# Fitting a helical minibinder to a bacterial DUF6285 protein

A binder for this site on a bacterial DUF6285 domain-containing protein faces a mixed surface. The largely helical site sets leucines, a methionine and a tryptophan among charged side chains. Nonpolar groups gain from being buried, whereas charged groups need water or a partner, so the binder must cover the former without stranding the latter.

The target sequence: MQDRPDSRELLATLGDYLEAELMPALEGPLNYRTRVALNLCRILEREVRLGNSFLLRERQRLCRLLGLGPEDLLPGALQDQVEDLNQQLATDLARDALPAGFETSAWDALMATTRDKLAIVRPGYDRYDAAEETR

The starting design, a 93-residue minibinder: DDDDDLDVLFSSLDDYDEALDELLDALQELAEEADEDLKEIDDDDDDDDDTREKLRKKIRKKLRLLLLILQQMGPASYFLFNLATDDDDDEDD

Structure prediction before any mutation:
Amino acid sequence: MQDRPDSRELLATLGDYLEAELMPALEGPLNYRTRVALNLCRILEREVRLGNSFLLRERQRLCRLLGLGPEDLLPGALQDQVEDLNQQLATDLARDALPAGFETSAWDALMATTRDKLAIVRPGYDRYDAAEETR
Amino acid sequence: DDDDDLDVLFSSLDDYDEALDELLDALQELAEEADEDLKEIDDDDDDDDDTREKLRKKIRKKLRLLLLILQQMGPASYFLFNLATDDDDDEDD
């Protein structure tokens, strides 16, 4: 059983303190630097909370795209397996003989990964259409 | 002194933030162009095989670029790694 508070709870508490108490008490360059530290703290909290589940989903999407089952994965850490799968995709994309529709399926899979990464580093950015009003 | 170290650290974070903004701009342009190319491949039933294959190659180039962008959208561990390893700027004895 993991003891509490865990790393995610510590990061959330630190971020809450920076935002609620420290930033309002500081002005000028110290206020700005505290905002940078808060942003980093929030990114780290999201990474700890979401990162592993996003990697599991990425692995599943890549395996489906590449036609691989669990027996085709090398044993090892989840992050290394995902890196290997992305390398295989890059290699396949350099080839000429791909099934019809592969490019659409790959695009959809990678955009799902993109949205997951944005949810950690820049939540809210996946509103591209909000910043671009033309069609 | 200590203020100089903090300034270097926060300047490095600002540089990363600007690079991420450039990556996100490239991502937006890439997504708009790829969406158009993918629609075009669906609409070009009467194109010859060379035209269709040229378009598929164009889309595959964009997919490889998207993979590179995703590699560089590193999580906060990238920030922490850079902070922890920058102390060898003065690798002097």
């Amino acid at each position: 059983m993991q003891d509490r508070p865990d790393s995610r709870e510590l990061l959330a508490t630190l971020g809450d303190y920076l935002e609620a108490e420290l930033m309002p008490a500081l002005e000028g360059p110290l206020n700005y630097r505290t905002r940078v530290a808060l942003n980093l703290c929030r990114i780290l909290e999201r990474e700890v909370r979401l990162g592993n589940s996003f990697l599991l989903r990425e692995r599943q999407r890549l395996c489906r795209l590449l036609g691989l089952g669990p027996e085709d994965l090398l044993p090892g850490a989840l992050q290394d397996q995902v890196e290997d799968l992305n390398q295989q995709l890059a290699t396949d994309l350099a080839r000429d003989a791909l099934p019809a529709g592969f490019e659409t399926s790959a695009w959809d899979a990678l955009m799902a990964t993109t949205r997951d990464k944005l949810a950690i580093v820049r939540p809210g950015y996946d509103r591209y259409d909000a910043a671009e009003e033309t069609r | 002194d200590d203020d100089d170290d903090l300034d270097v650290l926060f300047s490095s974070l600002d540089d990363y933030d600007e690079a991420l903004d450039e990556l996100l701009d490239a991502l937006q342009e890439l997504a708009e162009e790829a969406d158009e190319d993918l629609k075009e491949i669906d609409d070009d039933d009467d194109d010859d095989d060379d035209t269709r294959e040229k378009l598929r190659k164009k889309i595959r180039k964009k997919l490889r670029l998207l993979l590179l962008i995703l590699q560089q959208m590193g999580p906060a561990s990238y920030f922490l790694f850079n902070l922890a390893t920058d102390d060898d700027d003065d690798e002097d004895d």

The starting design's first helix reaches from the target's Arg33 past Arg122 to Trp107. Its second lies against the target's Leu93, Glu103 and Leu110, and its third lies near Leu40. All structures and outcomes here are computational predictions, with no laboratory measurement behind them. Each mutant is built on, and compared with, the best design so far.

## F10K and L24G

With F10K and L24G, both in the first helix, the binder is predicted to bind more weakly. Phe10 rests against the target's Arg33, whereas Lys10 finds no lasting partner, and the salt bridge from binder Asp7 to Arg33 disappears. Gly24 keeps a backbone hydrogen bond to the target's Tyr125 but has no side chain to cover it or Arg122. Either loss could matter, and the starting design stays.

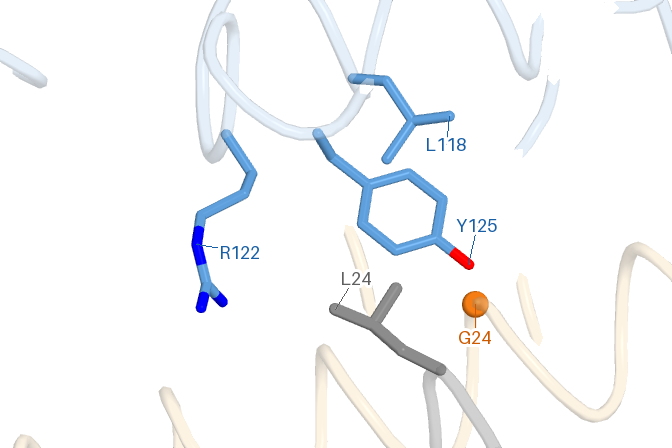
L24G near the target's Leu118, Arg122 and Tyr125, with the old side chain gray, the new orange and target residues blue. Dashes in these pictures mark polar contacts in a single prediction; only those that persist from model to model count as bonds in the text.

## L27T and M73V

The L27T and M73V mutant is also predicted to bind more weakly. In the first helix, Leu27 contacts the target's Thr114 and Tyr128, while the smaller, polar Thr27 only grazes Thr114. In the second, Val73 stays with the target's Lys117 but trades Leu118 for Val121. Shorter side chains may cover this region less well, and neither is kept.

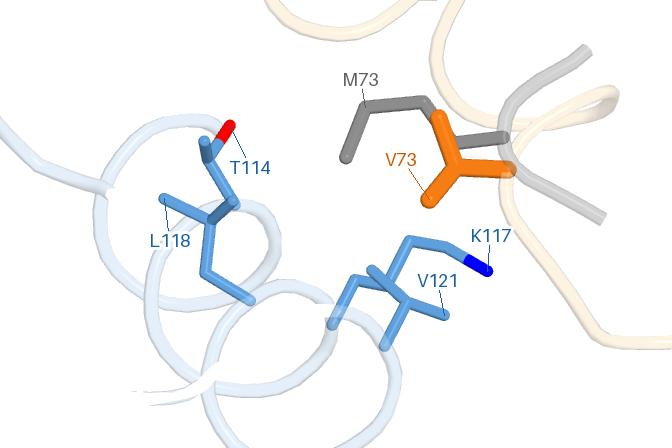
M73V beside the target's Thr114, Lys117, Leu118 and Val121.

## L66I and L67I

Making L66I and L67I in the second helix gives a mutant predicted to bind more tightly. Ile66 keeps the target's Leu110 and exchanges Trp107 for Met111, while Ile67 retains Leu89, Ala90 and Leu110. Binder Ala31 now reaches Met111 too. Isoleucine is as hydrophobic as leucine but branches nearer the backbone, so the gain plausibly comes from shape. The pair is carried forward as the best design so far.

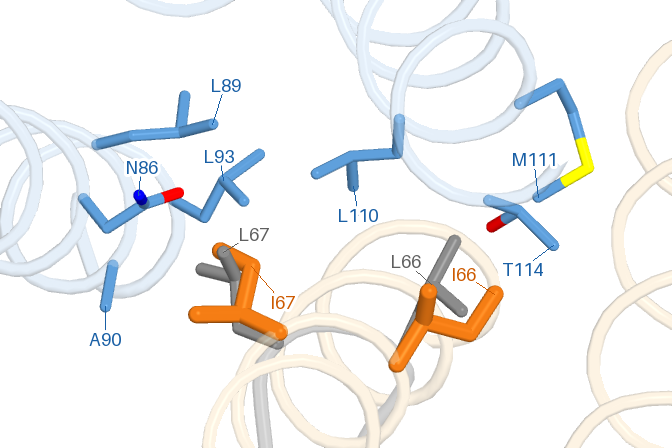
L66I and L67I among the target's Leu89, Ala90, Leu110 and Met111.

## L63I, I66V and Q71L

Weaker binding is predicted when L63I, I66V and Q71L are combined in the second helix. Ile63 adds the target's Ala106 to its neighbors, and Leu71 settles against Asn86. The shorter Val66, however, touches Trp107 in place of Met111, and binder Ala31 loses Met111 as well. Uncovering that methionine may outweigh the gains. The mutant is dropped.

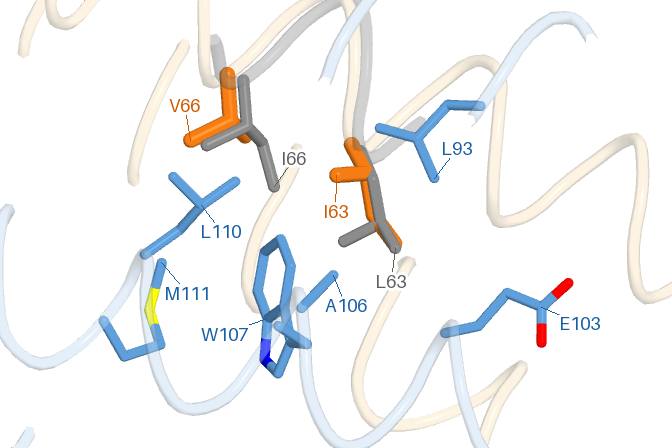
L63I and I66V with the target's Leu93, Trp107, Leu110 and Met111.

## D35V and L38V

Two first-helix changes, D35V and L38V, leave the binder predicted to bind more weakly. Val35 meets the target's Trp107 much as Asp35 does. Leu38 spans the target's Glu103, Thr104 and Trp107, but Val38 merely brushes Thr104, suggesting that valine is too short here. Both changes are discarded.

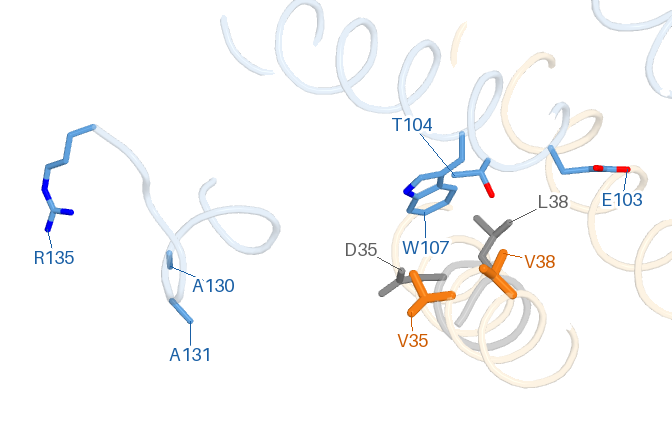
D35V and L38V near the target's Glu103, Thr104 and Trp107.

## Y16A, L70I and Q71K

Together, Y16A, L70I and Q71K leave predicted binding about the same. Ala16 gives up only glancing first-helix contacts. In the second helix, Ile70 exchanges the target's Thr114 and Lys117 for Leu110, and Lys71 forms a salt bridge with Glu83. Gains and losses may cancel, and the best design so far stands.

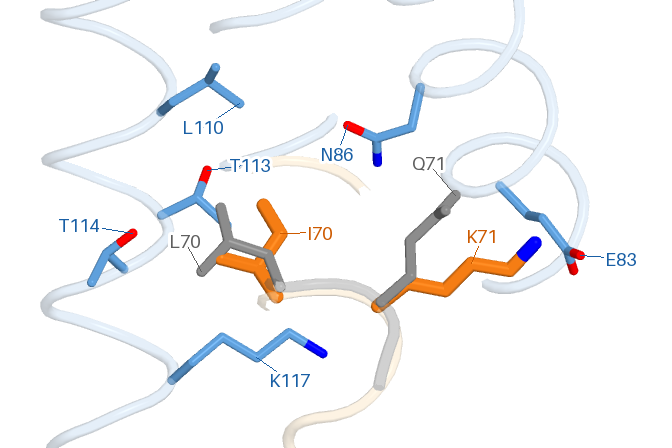
L70I and Q71K with the target's Glu83, Leu110, Thr113 and Lys117.

## L38F and K57E

The mutant carrying L38F and K57E is predicted to bind about as tightly as before. Phe38 covers the same target residues as leucine, so this spot apparently has room for a ring. Position 57, in the second helix, makes no persistent target contact with either charge. Neither change is adopted.

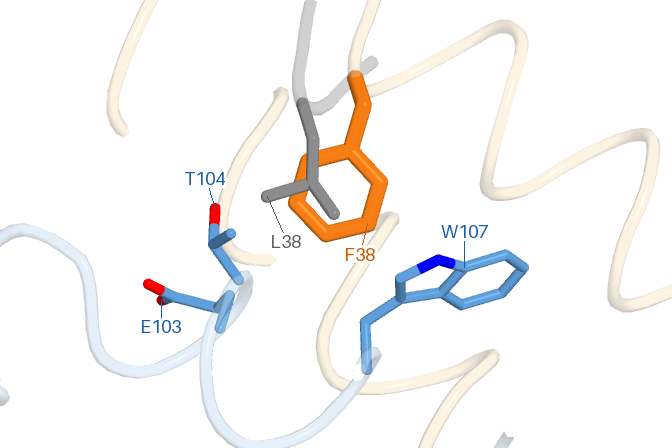
L38F against the target's Glu103, Thr104 and Trp107.

## D14S and L63Y

D14S with L63Y makes little difference to predicted binding. In the first helix, Ser14 only skims the target's Tyr32, which Asp14 rests against. Tyr63 keeps leucine's partners, adds Ala106 and hydrogen-bonds to the backbone of the target's Glu103. Binder Ile66, however, loses Leu110 and Met111, so the ring may gain at a neighbor's expense. The mutant is set aside.

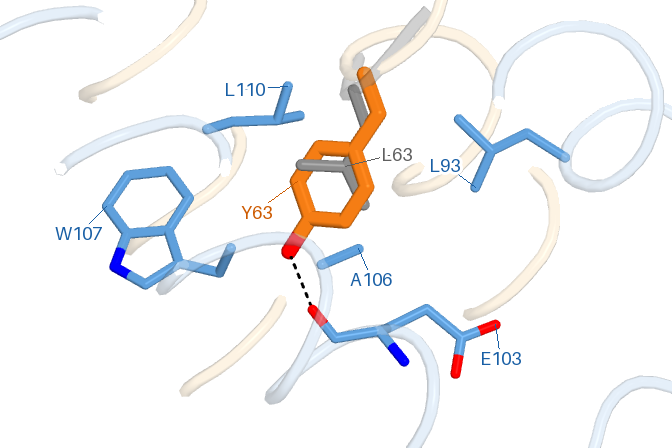
L63Y among the target's Leu93, Glu103, Ala106, Trp107 and Leu110.

## L20F and P75D

Predicted binding is essentially unchanged by L20F and P75D. In the first helix, Phe20 keeps the target's Val121 and Arg122 and adds Leu118. In the third, charged Asp75 abandons proline's nonpolar partners, the target's Leu40 and Ile43. One effect may offset the other, and neither change is retained.

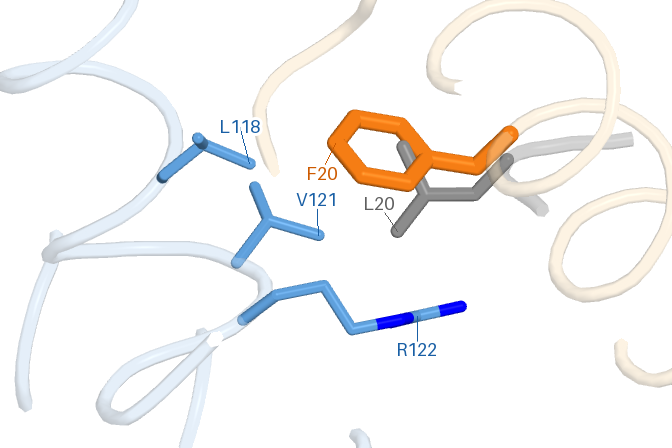
L20F beside the target's Leu118, Val121 and Arg122.

## L24R, E53Y and M73Q

With L24R, E53Y and M73Q, the binder is predicted to bind far more weakly. Arg24 keeps the target's Leu118 but loses Arg122 and Tyr125, perhaps because the two arginines repel. In the second helix, Tyr53 removes a negative charge near the target's Asp96 but hardly touches it, and Gln73 loosens the contact with Lys117. The best design so far is unchanged.

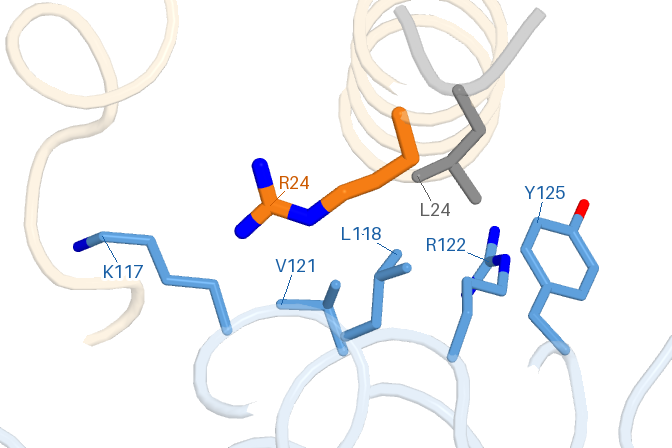
L24R near the target's Leu118, Arg122 and Tyr125.

## A31F, L38I and M73Q

The combination of A31F, L38I and M73Q is predicted to bind neither more tightly nor more weakly. From the first helix, Phe31 spreads over the target's Trp107, Leu110, Met111 and Thr114, while Ile38 retains only Trp107. Gln73 again just grazes Lys117. Its tolerance here points toward Arg24 or Tyr53 in the previous mutant, although Phe31 could be masking a cost. Nothing is carried forward.

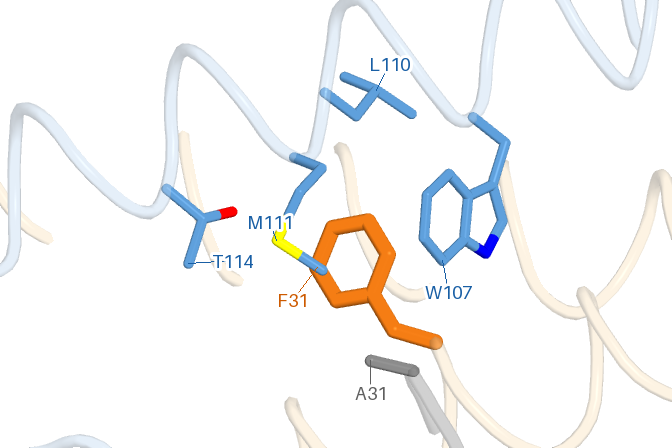
A31F against the target's Trp107, Leu110, Met111 and Thr114.

## D17F, L24I and L80A

Introducing D17F, L24I and L80A yields a mutant predicted to bind more tightly. In the first helix, Asp17 forms a salt bridge with the target's Arg122, whereas Phe17 lies against Val36, Asn39 and Ile43. Ile24 keeps the target's Leu118 and Arg122 but releases Tyr125. Position 80, in the third helix, has no stable contact before or after. Burying nonpolar surface may be worth more than the salt bridge, though no mutant isolates Phe17. This becomes the best design so far.

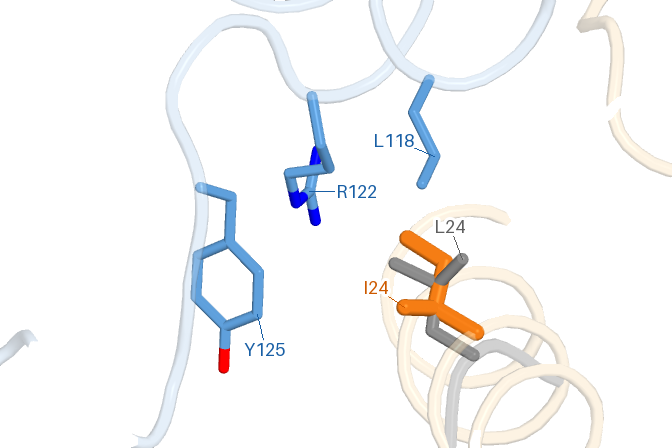
L24I with the target's Leu118, Arg122 and Tyr125.

## Q28N and A76G

Q28N and A76G have no clear effect on predicted binding. Asn28, in the first helix, gains a hydrogen bond to the target's Tyr125, while third-helix position 76 stays out of contact. The new bond may simply replace one to water. Neither change is kept.

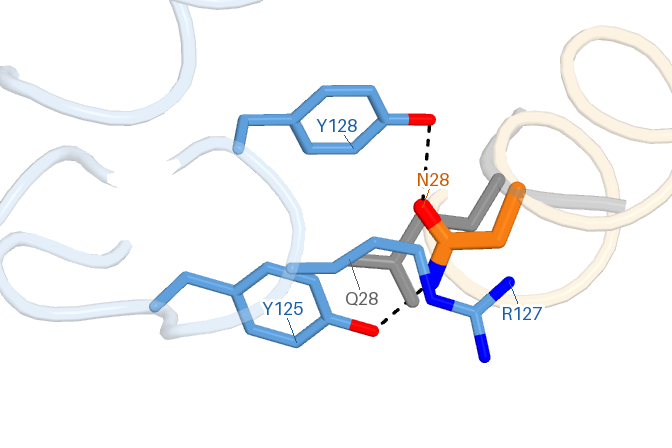
Q28N near the target's Tyr125, Arg127 and Tyr128.

## L20I and I66L

A binder with L20I and I66L is predicted to bind more weakly. Ile20 holds the target's Val121 but loses Arg122, and Leu66 holds Met111 but loses Leu110. Both swaps preserve size and hydrophobicity, which suggests that the position of the branch matters. The mutant is dropped.

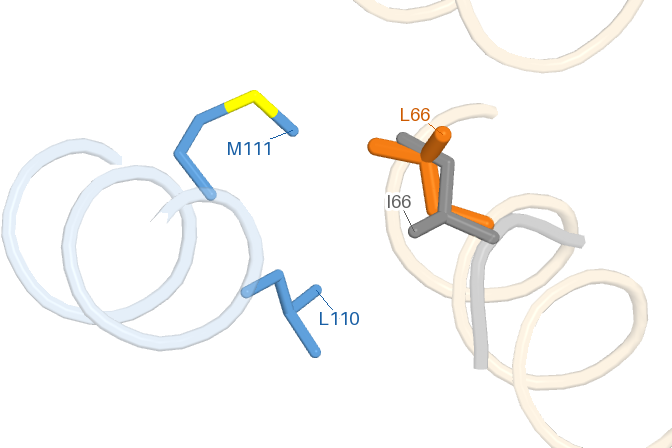
I66L beside the target's Leu110 and Met111.

## L20W, I66V and A76Y

The L20W, I66V and A76Y mutant is predicted to bind far more weakly. Despite its bulk, Trp20 touches only the target's Val121, losing Arg122. Val66 again misses the target's Met111, and Tyr76 finds no partner. Binder Met73 and Pro75 also lose Leu118 and Leu40, respectively, hinting at a wider disturbance. None of these changes is kept.

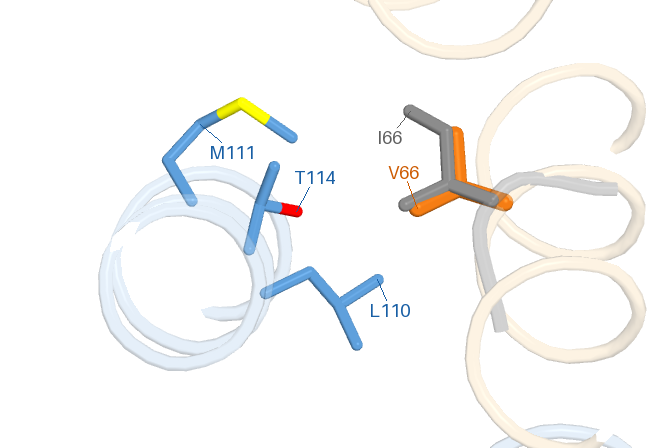
I66V near the target's Leu110, Met111 and Thr114.

## D7E and R52V

After D7E and R52V, predicted binding stays about level. Glu7 preserves the first helix's salt bridge with the target's Arg33, so either acid seems to serve. Second-helix position 52 makes no lasting contact as arginine or valine. The best design so far remains in place.

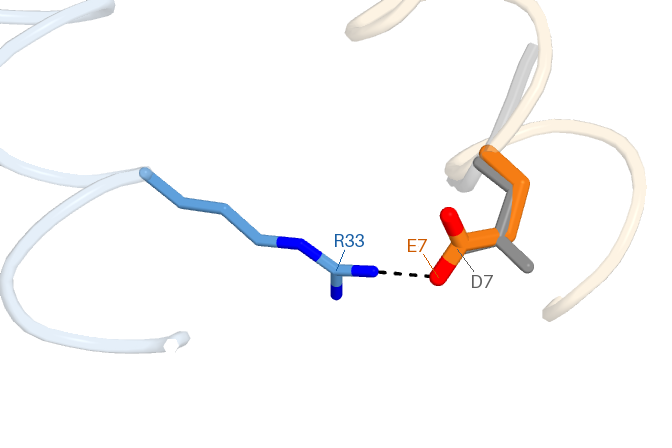
D7E with the target's Arg33.

## What this target wants

The overall best design carries D17F, L24I, L66I, L67I and L80A. It has a confidently modelled interface and is predicted to bind more tightly than the starting design.

Its sequence: DDDDDLDVLFSSLDDYFEALDELIDALQELAEEADEDLKEIDDDDDDDDDTREKLRKKIRKKLRLIILILQQMGPASYFAFNLATDDDDDEDD

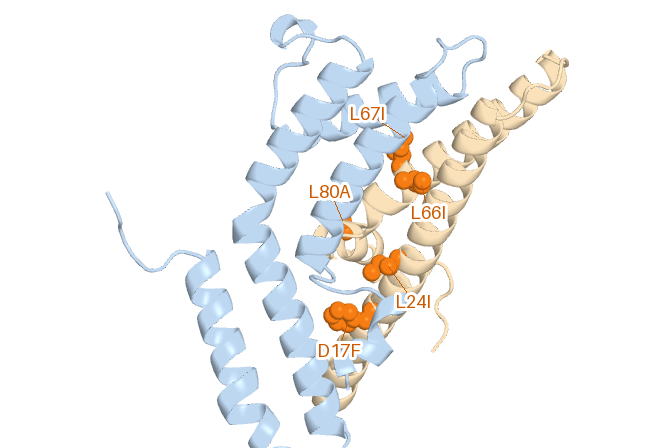
The final complex, with the target pale blue, the binder pale orange and side chains that differ from the start as orange spheres.

The predictions favor closely fitted hydrophobic side chains, though every change was tested alongside others. On the binder's second helix, they favor Ile66 across the target's Leu110 and Met111, and Ile67 against Leu89, Ala90 and Leu110. On the first, they favor Phe10 and Phe17 around the target's Val36, leucine or phenylalanine at 20 against Val121 and Arg122, and Ile24 against Leu118. Position 38 accepts leucine, isoleucine or phenylalanine beside the target's Trp107.

Salt bridges complete the modelled interface. An acid at binder position 7 pairs with the target's Arg33, and Asp21 with Arg122. Binder Arg56 and Arg60 pair with Glu103, and Arg60 also with Asp96. Of these, only position 7 was varied.

The changes to avoid are those found only in mutants predicted to bind more weakly, notably lysine at binder position 10, isoleucine or tryptophan at 20, glycine or arginine at 24, threonine at 27, and valine at 38, 66 or 73. An added hydrogen bond or salt bridge does not by itself assure a predicted gain.